Editing a nanobody against a bacterial glutaredoxin domain

The starting design is a nanobody that sits on a bacterial glutaredoxin domain-containing protein, touching it with all three CDR loops and part of its framework. Structures and binding outcomes here are computed, not measured. Residues are numbered sequentially along each chain, not by an antibody scheme.

Target: MNIKIFTAPHCVYCRMTKRFLDMHKVRYEEINVMESKKGYEEMVKKSHQSGVPVVEVGEHIFVGFHTTELAKALGINRSLVEKIKAKIKRKHKD

Starting nanobody: QVQLVESGGGLVQAGDSLRLSCAASGLTSRINSVGWFRQAPGREREFVASISVSTGTTYGTDSVKGRFAISRDNAKNTMYLQMNSLKPEDTAVYYCAALVPQDGSWFRFYWGQGTQVTVSS

Predicted structure:
């Protein structure tokens, strides 16, 4: 299953999304849209908007930090996701 | 909405310094971070430097590290890019950008119209 995350600098939601994926040992390709015109254009085309983060899981596109929907697409236990989501938000608040 | 206006561009010689300004207006209290991007003729727009509004943390691309410094005056809603030791390769239209959170989950970009910087050898 091909998983991509489109990111940019200073994007706290991008870091939170990567941390969520990392904590669940999900492998993904990161595309920094500020270092890749092709990556930026791909993100806009697939998501129909120009903001970050964007996560592609197979044929599905998720815009923003939305761990519940992302976990469902990845087959991850939902109650564990809510515990991890809270931990991630607390860590990145500063 | 947020509006951004760049100024301070111009024609300079290699080795010179130049300071760009980006003045923000509108719903500026919502801005999370601001940054500079540049686009040379025939090339893709690339990230230069950015600063977090709340923390003052800065980031800069490797090609300008040690030469360019980004700063912000919160009272004036103005961001600055100090460009030192300019090279012909720095010739580009420089754009200011602001990142604004949307619905608590993602950031939207707002862009200025650009200011031209030309560095002659």
């Amino acid at each position: 299953m091909n998983i991509k995350i489109f990111t940019a600098p200073h994007c706290v939601y991008c870091r939170m999304t990567k941390r969520f994926l990392d904590m669940h040992k999900v492998r993904y390709e990161e595309i920094n849209v500020m270092e890749s015109k092709k990556g930026y254009e791909e993100m806009v085309k697939k998501s129909h908007q120009s903001g970050v983060p964007v996560v592609e899981v197979g044929e599905h596109i998720f815009v923003g930090f939305h761990t519940t929907e992302l976990a469902k697409a990845l087959g991850i236990n939902r109650s564990l996701v809510e515990k991890i989501k809270a931990k991630i938000k607390r860590k990145h608040k500063d | 909405q947020v509006q951004l206006v760049e100024s301070g561009g111009g024609l300079v010689q290699a080795g010179d310094s130049l300071r760009l300004s980006c003045a923000a207006s509108g719903l500026t209290s919502r801005i999370n971070s601001v940054g500079w991007f540049r686009q040379a003729p025939g090339r893709e727009r690339e990230f230069v430097a950015s600063i977090s509004v709340s923390t003052g943390t800065t980031y800069g691309t490797d090609s300008v590290k040690g030469r360019f410094a980004i700063s912000r005056d919160n009272a004036k809603n103005t961001m600055y890019l100090q460009m030192n030791s300019l090279k012909p390769e720095d010739t580009a239209v420089y754009y200011c950008a602001a990142l604004v959170p949307q619905d608590g989950s993602w950031f939207r970009f707002y862009w200025g119209q650009g200011t031209q910087v030309t560095v002659s050898s």

The nanobody's Ser33, Ser50 and Tyr59 gather around target His10, while its Phe37, Phe47 and Phe109 rest on target Met34. In CDR3, Trp106 lies against target Gly51, Val63 and Gly64, and Phe107 covers target Cys11, Val12 and Tyr13. Every edit is to the nanobody, and each candidate is built from the best design so far, the template.

The first candidate changes Ser52 to Ala and Ser105 to Thr. Ser52, in CDR2, grazes target His10, and Ser105, in CDR3, shares a backbone hydrogen bond with target Phe65. The variant shows much better predicted binding and becomes the template. Ala52 nestles against His10, Thr105 keeps the bond while packing on target Gly64, Phe65 and His66, and nanobody Leu99 reaches Met34. Snugger packing probably helps, though neither edit can be credited alone.

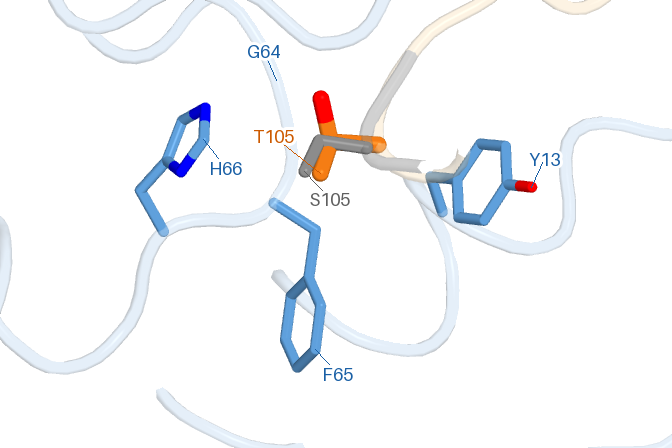
Ser105 to Thr beside target Gly64, Phe65 and His66, with the old side chain gray, the new one orange and the target blue. In every panel, a dashed line is a polar contact in that particular model; only those that persist from model to model count as bonds in the text.

Leu99 to Thr alters the CDR3 residue now resting on target Met34. The result is predicted to be a far weaker binder. Thr99 hardly reaches the methionine, and nanobody Phe109 loses target Val33 and Tyr40. A short, polar side chain seems a poor partner for greasy Met34.

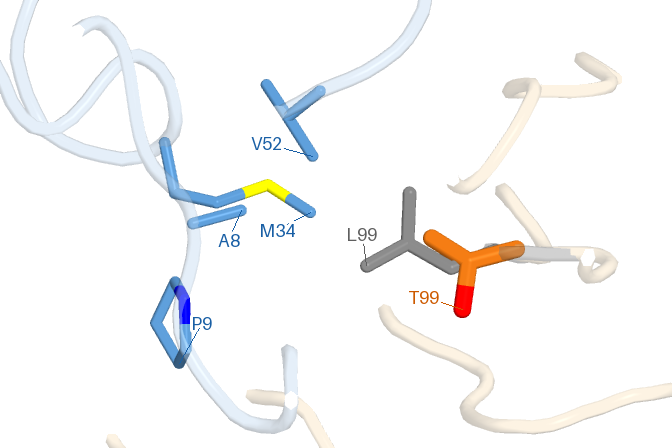
Leu99 to Thr near target Met34 and Val52.

Tyr59 to Thr replaces a CDR2 ring that, in the template, packs on target Pro9 and Glu35 and hydrogen-bonds to the latter. Estimated affinity is much lower. Thr59 merely brushes His10, apparently too short to replace either the ring or its hydroxyl.

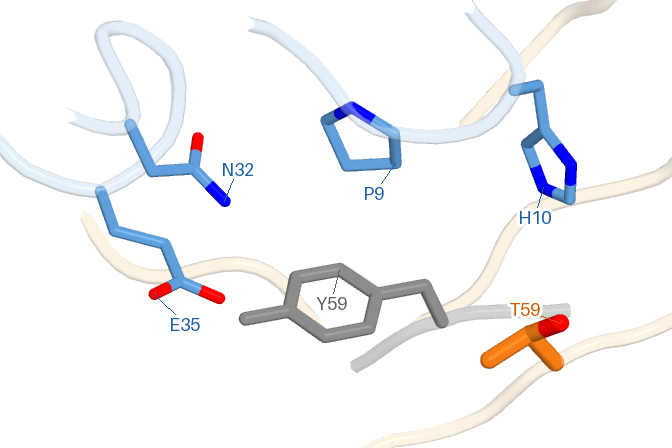
Tyr59 to Thr near target Pro9, His10 and Glu35.

Next come Ser54 to Trp and Phe107 to Ile. Ser54, in CDR2, has no lasting contact, while Phe107 covers target Cys11 to Tyr13 and shares a backbone hydrogen bond with target Val52. Predicted binding drops sharply. The complex cannot be modelled reliably, so the added bulk and the lost ring both remain suspects.

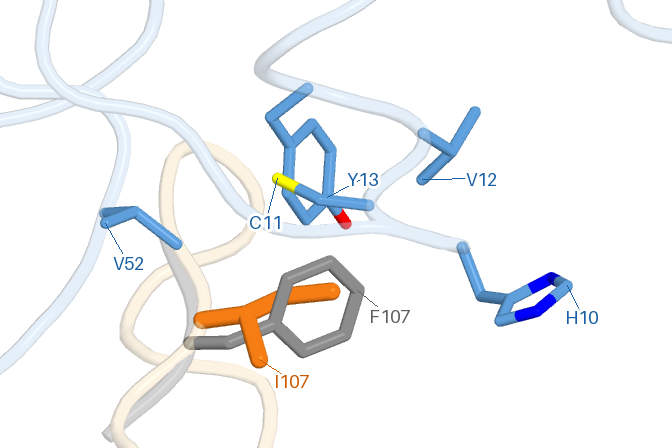
Phe107 to Ile beside target Cys11, Val12 and Tyr13.

Thr28 to Val changes a CDR1 residue that stays clear of the target. The variant shows essentially unchanged predicted binding, and the template stands. Valine makes no regular contact either, which likely explains the indifference.

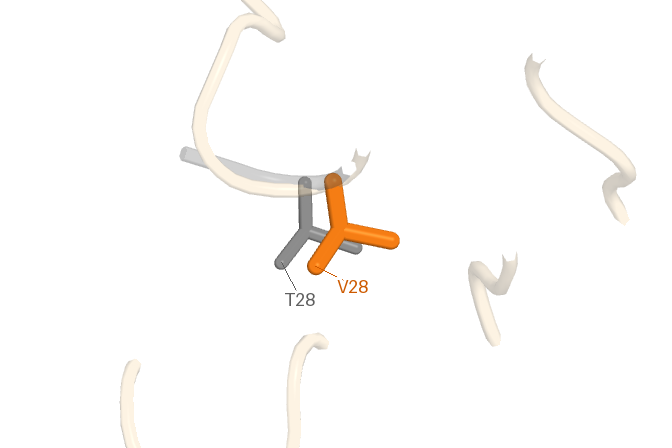
Thr28 to Val, with no target residue close enough to draw.

Tyr59 to Phe and Phe107 to Tyr remove a hydroxyl from the ring at target Glu35 and add one to the ring over target Cys11 to Tyr13. This is a much weaker binder in the model. Tyr107 keeps the old contacts, but Phe59 trades Pro9 and Glu35 for His10. The missing hydrogen bond is a plausible cause, though the other edit may contribute.

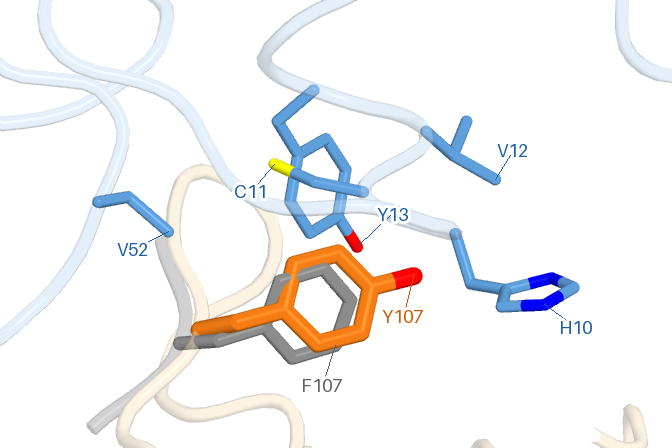
Phe107 to Tyr beside target Cys11, Val12, Tyr13 and Val52.

Another candidate pairs Gly104 to Ser with Phe107 to Tyr. Both sit by target Tyr13, which Gly104 hydrogen-bonds through its backbone. Affinity is estimated to be far below the template's. Ser104 loses that bond, and Tyr107 slips off Val12. The loop may need glycine's flexibility, or the hydroxyl may fit badly.

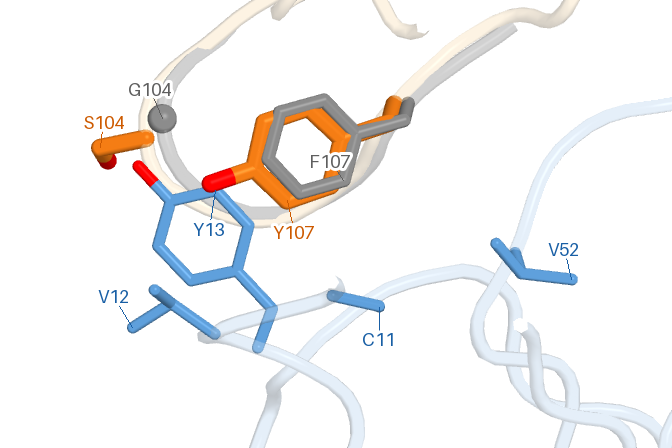
Gly104 to Ser and Phe107 to Tyr near target Val12 and Tyr13.

Ala52 to Leu enlarges a residue tucked against target His10, while Arg108 to Lys changes a CDR3 residue that skims target Ser50 and Gly51. Predicted binding falls steeply. Lys108 skims the same pair, but Leu52 leaves His10 and nanobody Tyr59 lets go of Glu35. Leucine might crowd CDR2, although the edits cannot be separated.

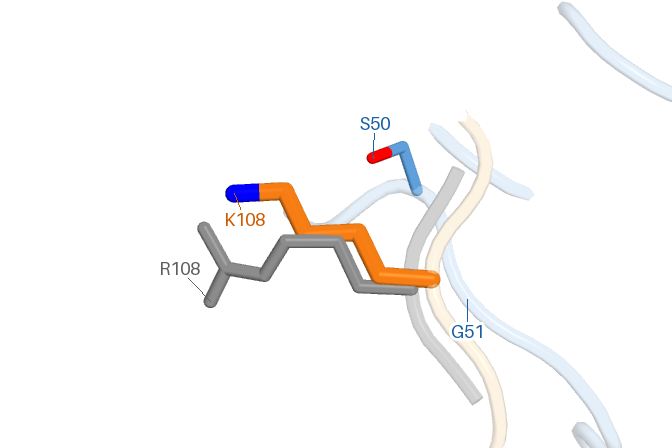
Arg108 to Lys near target Ser50 and Gly51.

Ser33 to Asn and Arg108 to His alter a CDR1 contact with target His10 and the light touch on target Ser50 and Gly51. Modelled binding is much poorer. His108 touches as lightly as arginine, Asn33 draws back from His10, and the bond from Tyr59 to target Glu35 disappears. Space around His10 may be tight, but either edit could be responsible.

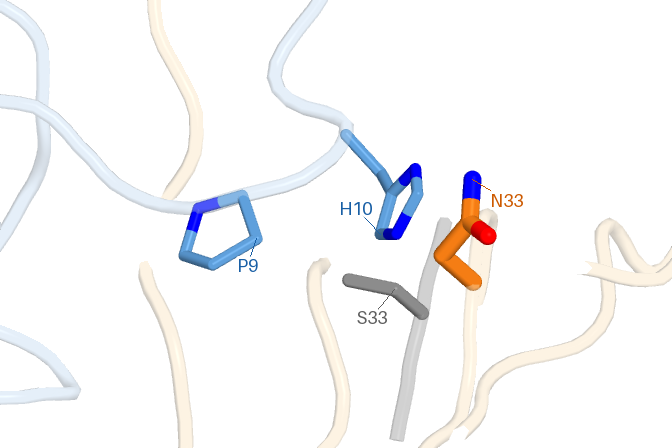
Ser33 to Asn beside target Pro9 and His10.

Thr57 to Gln lengthens a CDR2 residue that only grazes target His10. The variant is predicted to be neither stronger nor weaker, and is not kept. Glutamine also just grazes it, suggesting a position on the rim with room to spare.

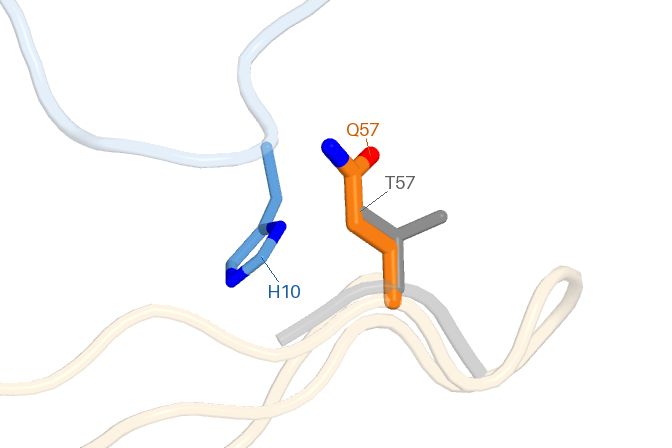
Thr57 to Gln near target His10.

Phe107 to Thr, on its own, removes the ring from target Cys11, Val12 and Tyr13. Estimated affinity is far lower. The backbone bond to target Val52 survives, but the side-chain packing vanishes and the nanobody shifts, with its Asn32 and Ser33 losing His10. The ring appears to anchor the whole pose.

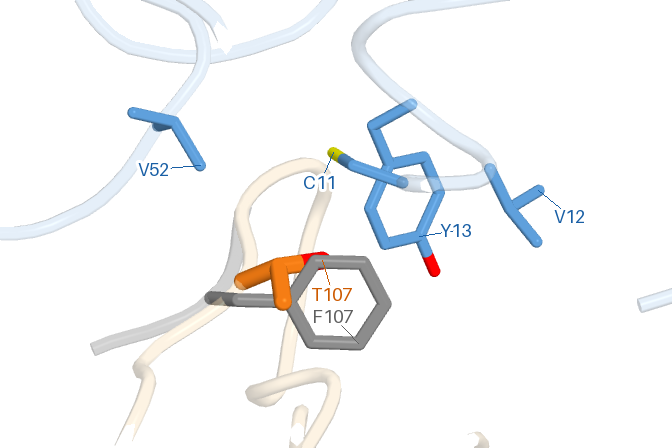
Phe107 to Thr beside target Cys11, Val12, Tyr13 and Val52.

Arg108 to Leu puts a hydrophobic residue where arginine skims target Ser50 and Gly51. Predicted binding takes a large step down. No dependable pose emerges, which such faint contacts do not explain. Arginine may help shape CDR3, which would also fit the losses in the candidates carrying Lys or His.

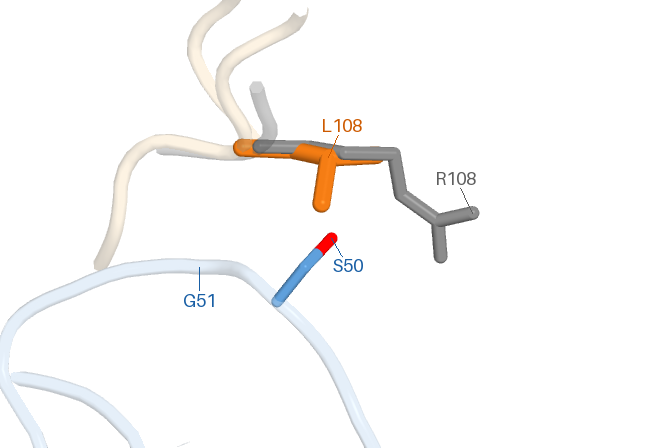
Arg108 to Leu near target Ser50 and Gly51.

Thr105 to Val and Phe109 to Val both fall in CDR3. Thr105 lies along target Gly64 to His66, while Phe109 packs on target Val33, Met34, Tyr40 and Val52 and pairs its backbone with target Ser50. The variant shows much poorer predicted binding. Its placement is too uncertain to read contacts from. Valine probably cannot fill the ring's space, and the lost hydroxyl may matter too.

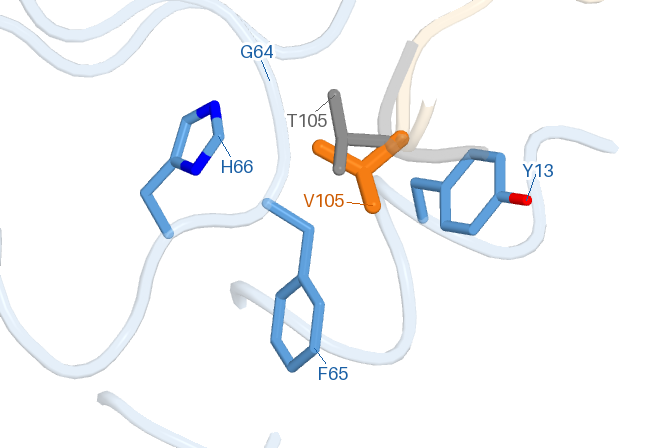
Thr105 to Val beside target Gly64, Phe65 and His66.

Pro101 to Asp changes a CDR3 residue with no consistent target contact. It is predicted to be a far stronger binder and becomes the template. Asp101 packs against target Tyr13 and hydrogen-bonds to it, while nanobody Phe47 releases Glu35 and Thr105 releases Gly64. A carboxylate is a good partner for a tyrosine hydroxyl, so the new bond likely outweighs those losses.

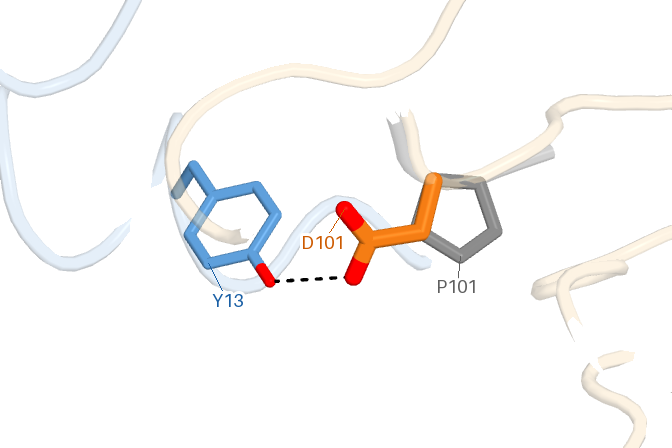
Pro101 to Asp beside target Tyr13.

Ser50 to Asp adds charge to a CDR2 residue that hydrogen-bonds to target His10. Affinity is estimated to be far below the new template's. The bond persists, and only Tyr59's contact with target Pro9 is lost, so the contacts explain little. Burying a charge here may be costly.

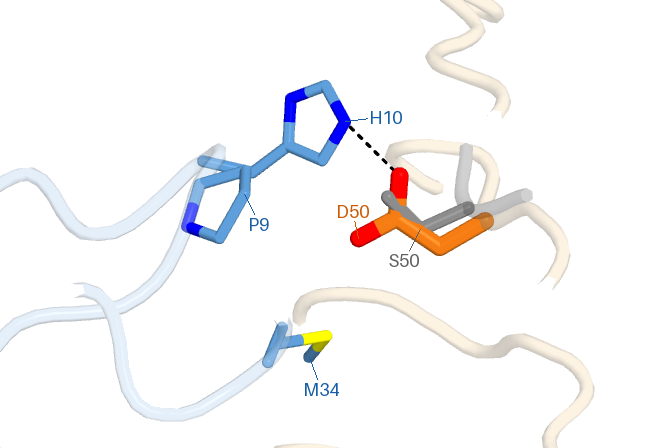
Ser50 to Asp near target Pro9, His10 and Met34.

Ile51 to Leu and Phe107 to Leu change a CDR2 residue that brushes target His10 and the ring over target Cys11 to Tyr13. Predicted binding declines, though less steeply than in the other losses. Leu51 still brushes His10, and Leu107 holds Cys11 and Tyr13 but misses Val12. Leucine may be a partial substitute for the ring.

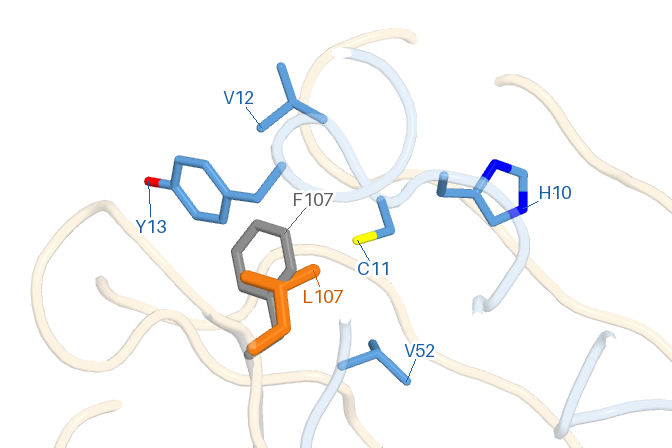
Phe107 to Leu beside target Cys11, Val12 and Tyr13.

Ala52 to Leu and Phe107 to Tyr enlarge the residues against target His10 and target Cys11 to Tyr13. Modelled binding is much poorer. Both keep their contacts, leaving the loss unexplained. Every candidate with either edit fares badly, but neither edit is ever tested alone.

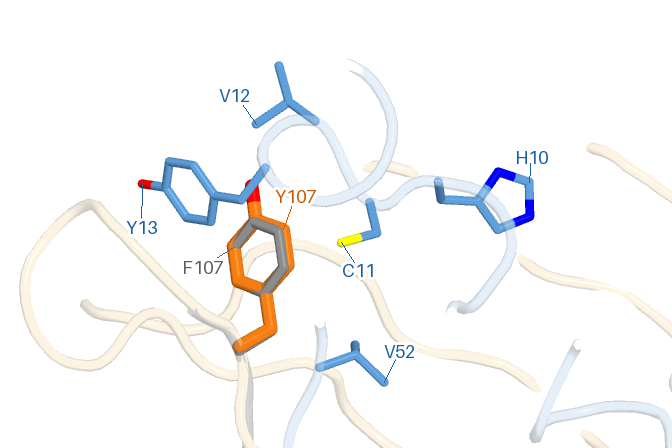
Phe107 to Tyr beside target His10, Cys11, Val12 and Tyr13.

The best design overall carries Ser52 to Ala, Ser105 to Thr and Pro101 to Asp. It has a confidently modelled interface and is predicted to bind far better than the start.

Final nanobody: QVQLVESGGGLVQAGDSLRLSCAASGLTSRINSVGWFRQAPGREREFVASIAVSTGTTYGTDSVKGRFAISRDNAKNTMYLQMNSLKPEDTAVYYCAALVDQDGTWFRFYWGQGTQVTVSS

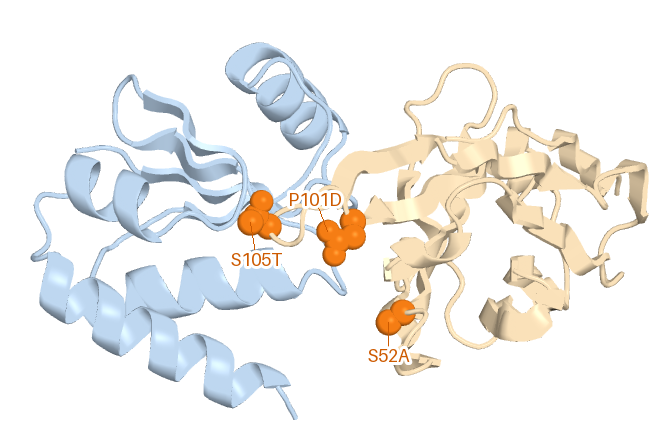
The final complex, with the target pale blue, the nanobody pale orange and the changed side chains as orange spheres.

For this target, the predictions favor hydrophobic cover on two patches: nanobody Phe107 over target Cys11 to Tyr13, and nanobody Leu99 and Phe109, with Phe37 and Phe47, around target Met34. CDR3 pairs its backbone with target Ser50, Val52 and Phe65, while its Trp106 covers target Gly51, Val63 and Gly64.

Around that core, they favor well-placed hydrogen bonds: Asp101 and the Gly104 backbone to target Tyr13, Tyr59 to target Glu35, and Thr105 to target His66. Target His10 appears to suit small, uncharged neighbors at nanobody positions 33, 50 and 52. The predictions argue against shrinking Tyr59, Leu99 or Phe107, charging position 50, or replacing Arg108 despite its slight contact. Positions 28 and 57 tolerate the edits tried, with no expected gain.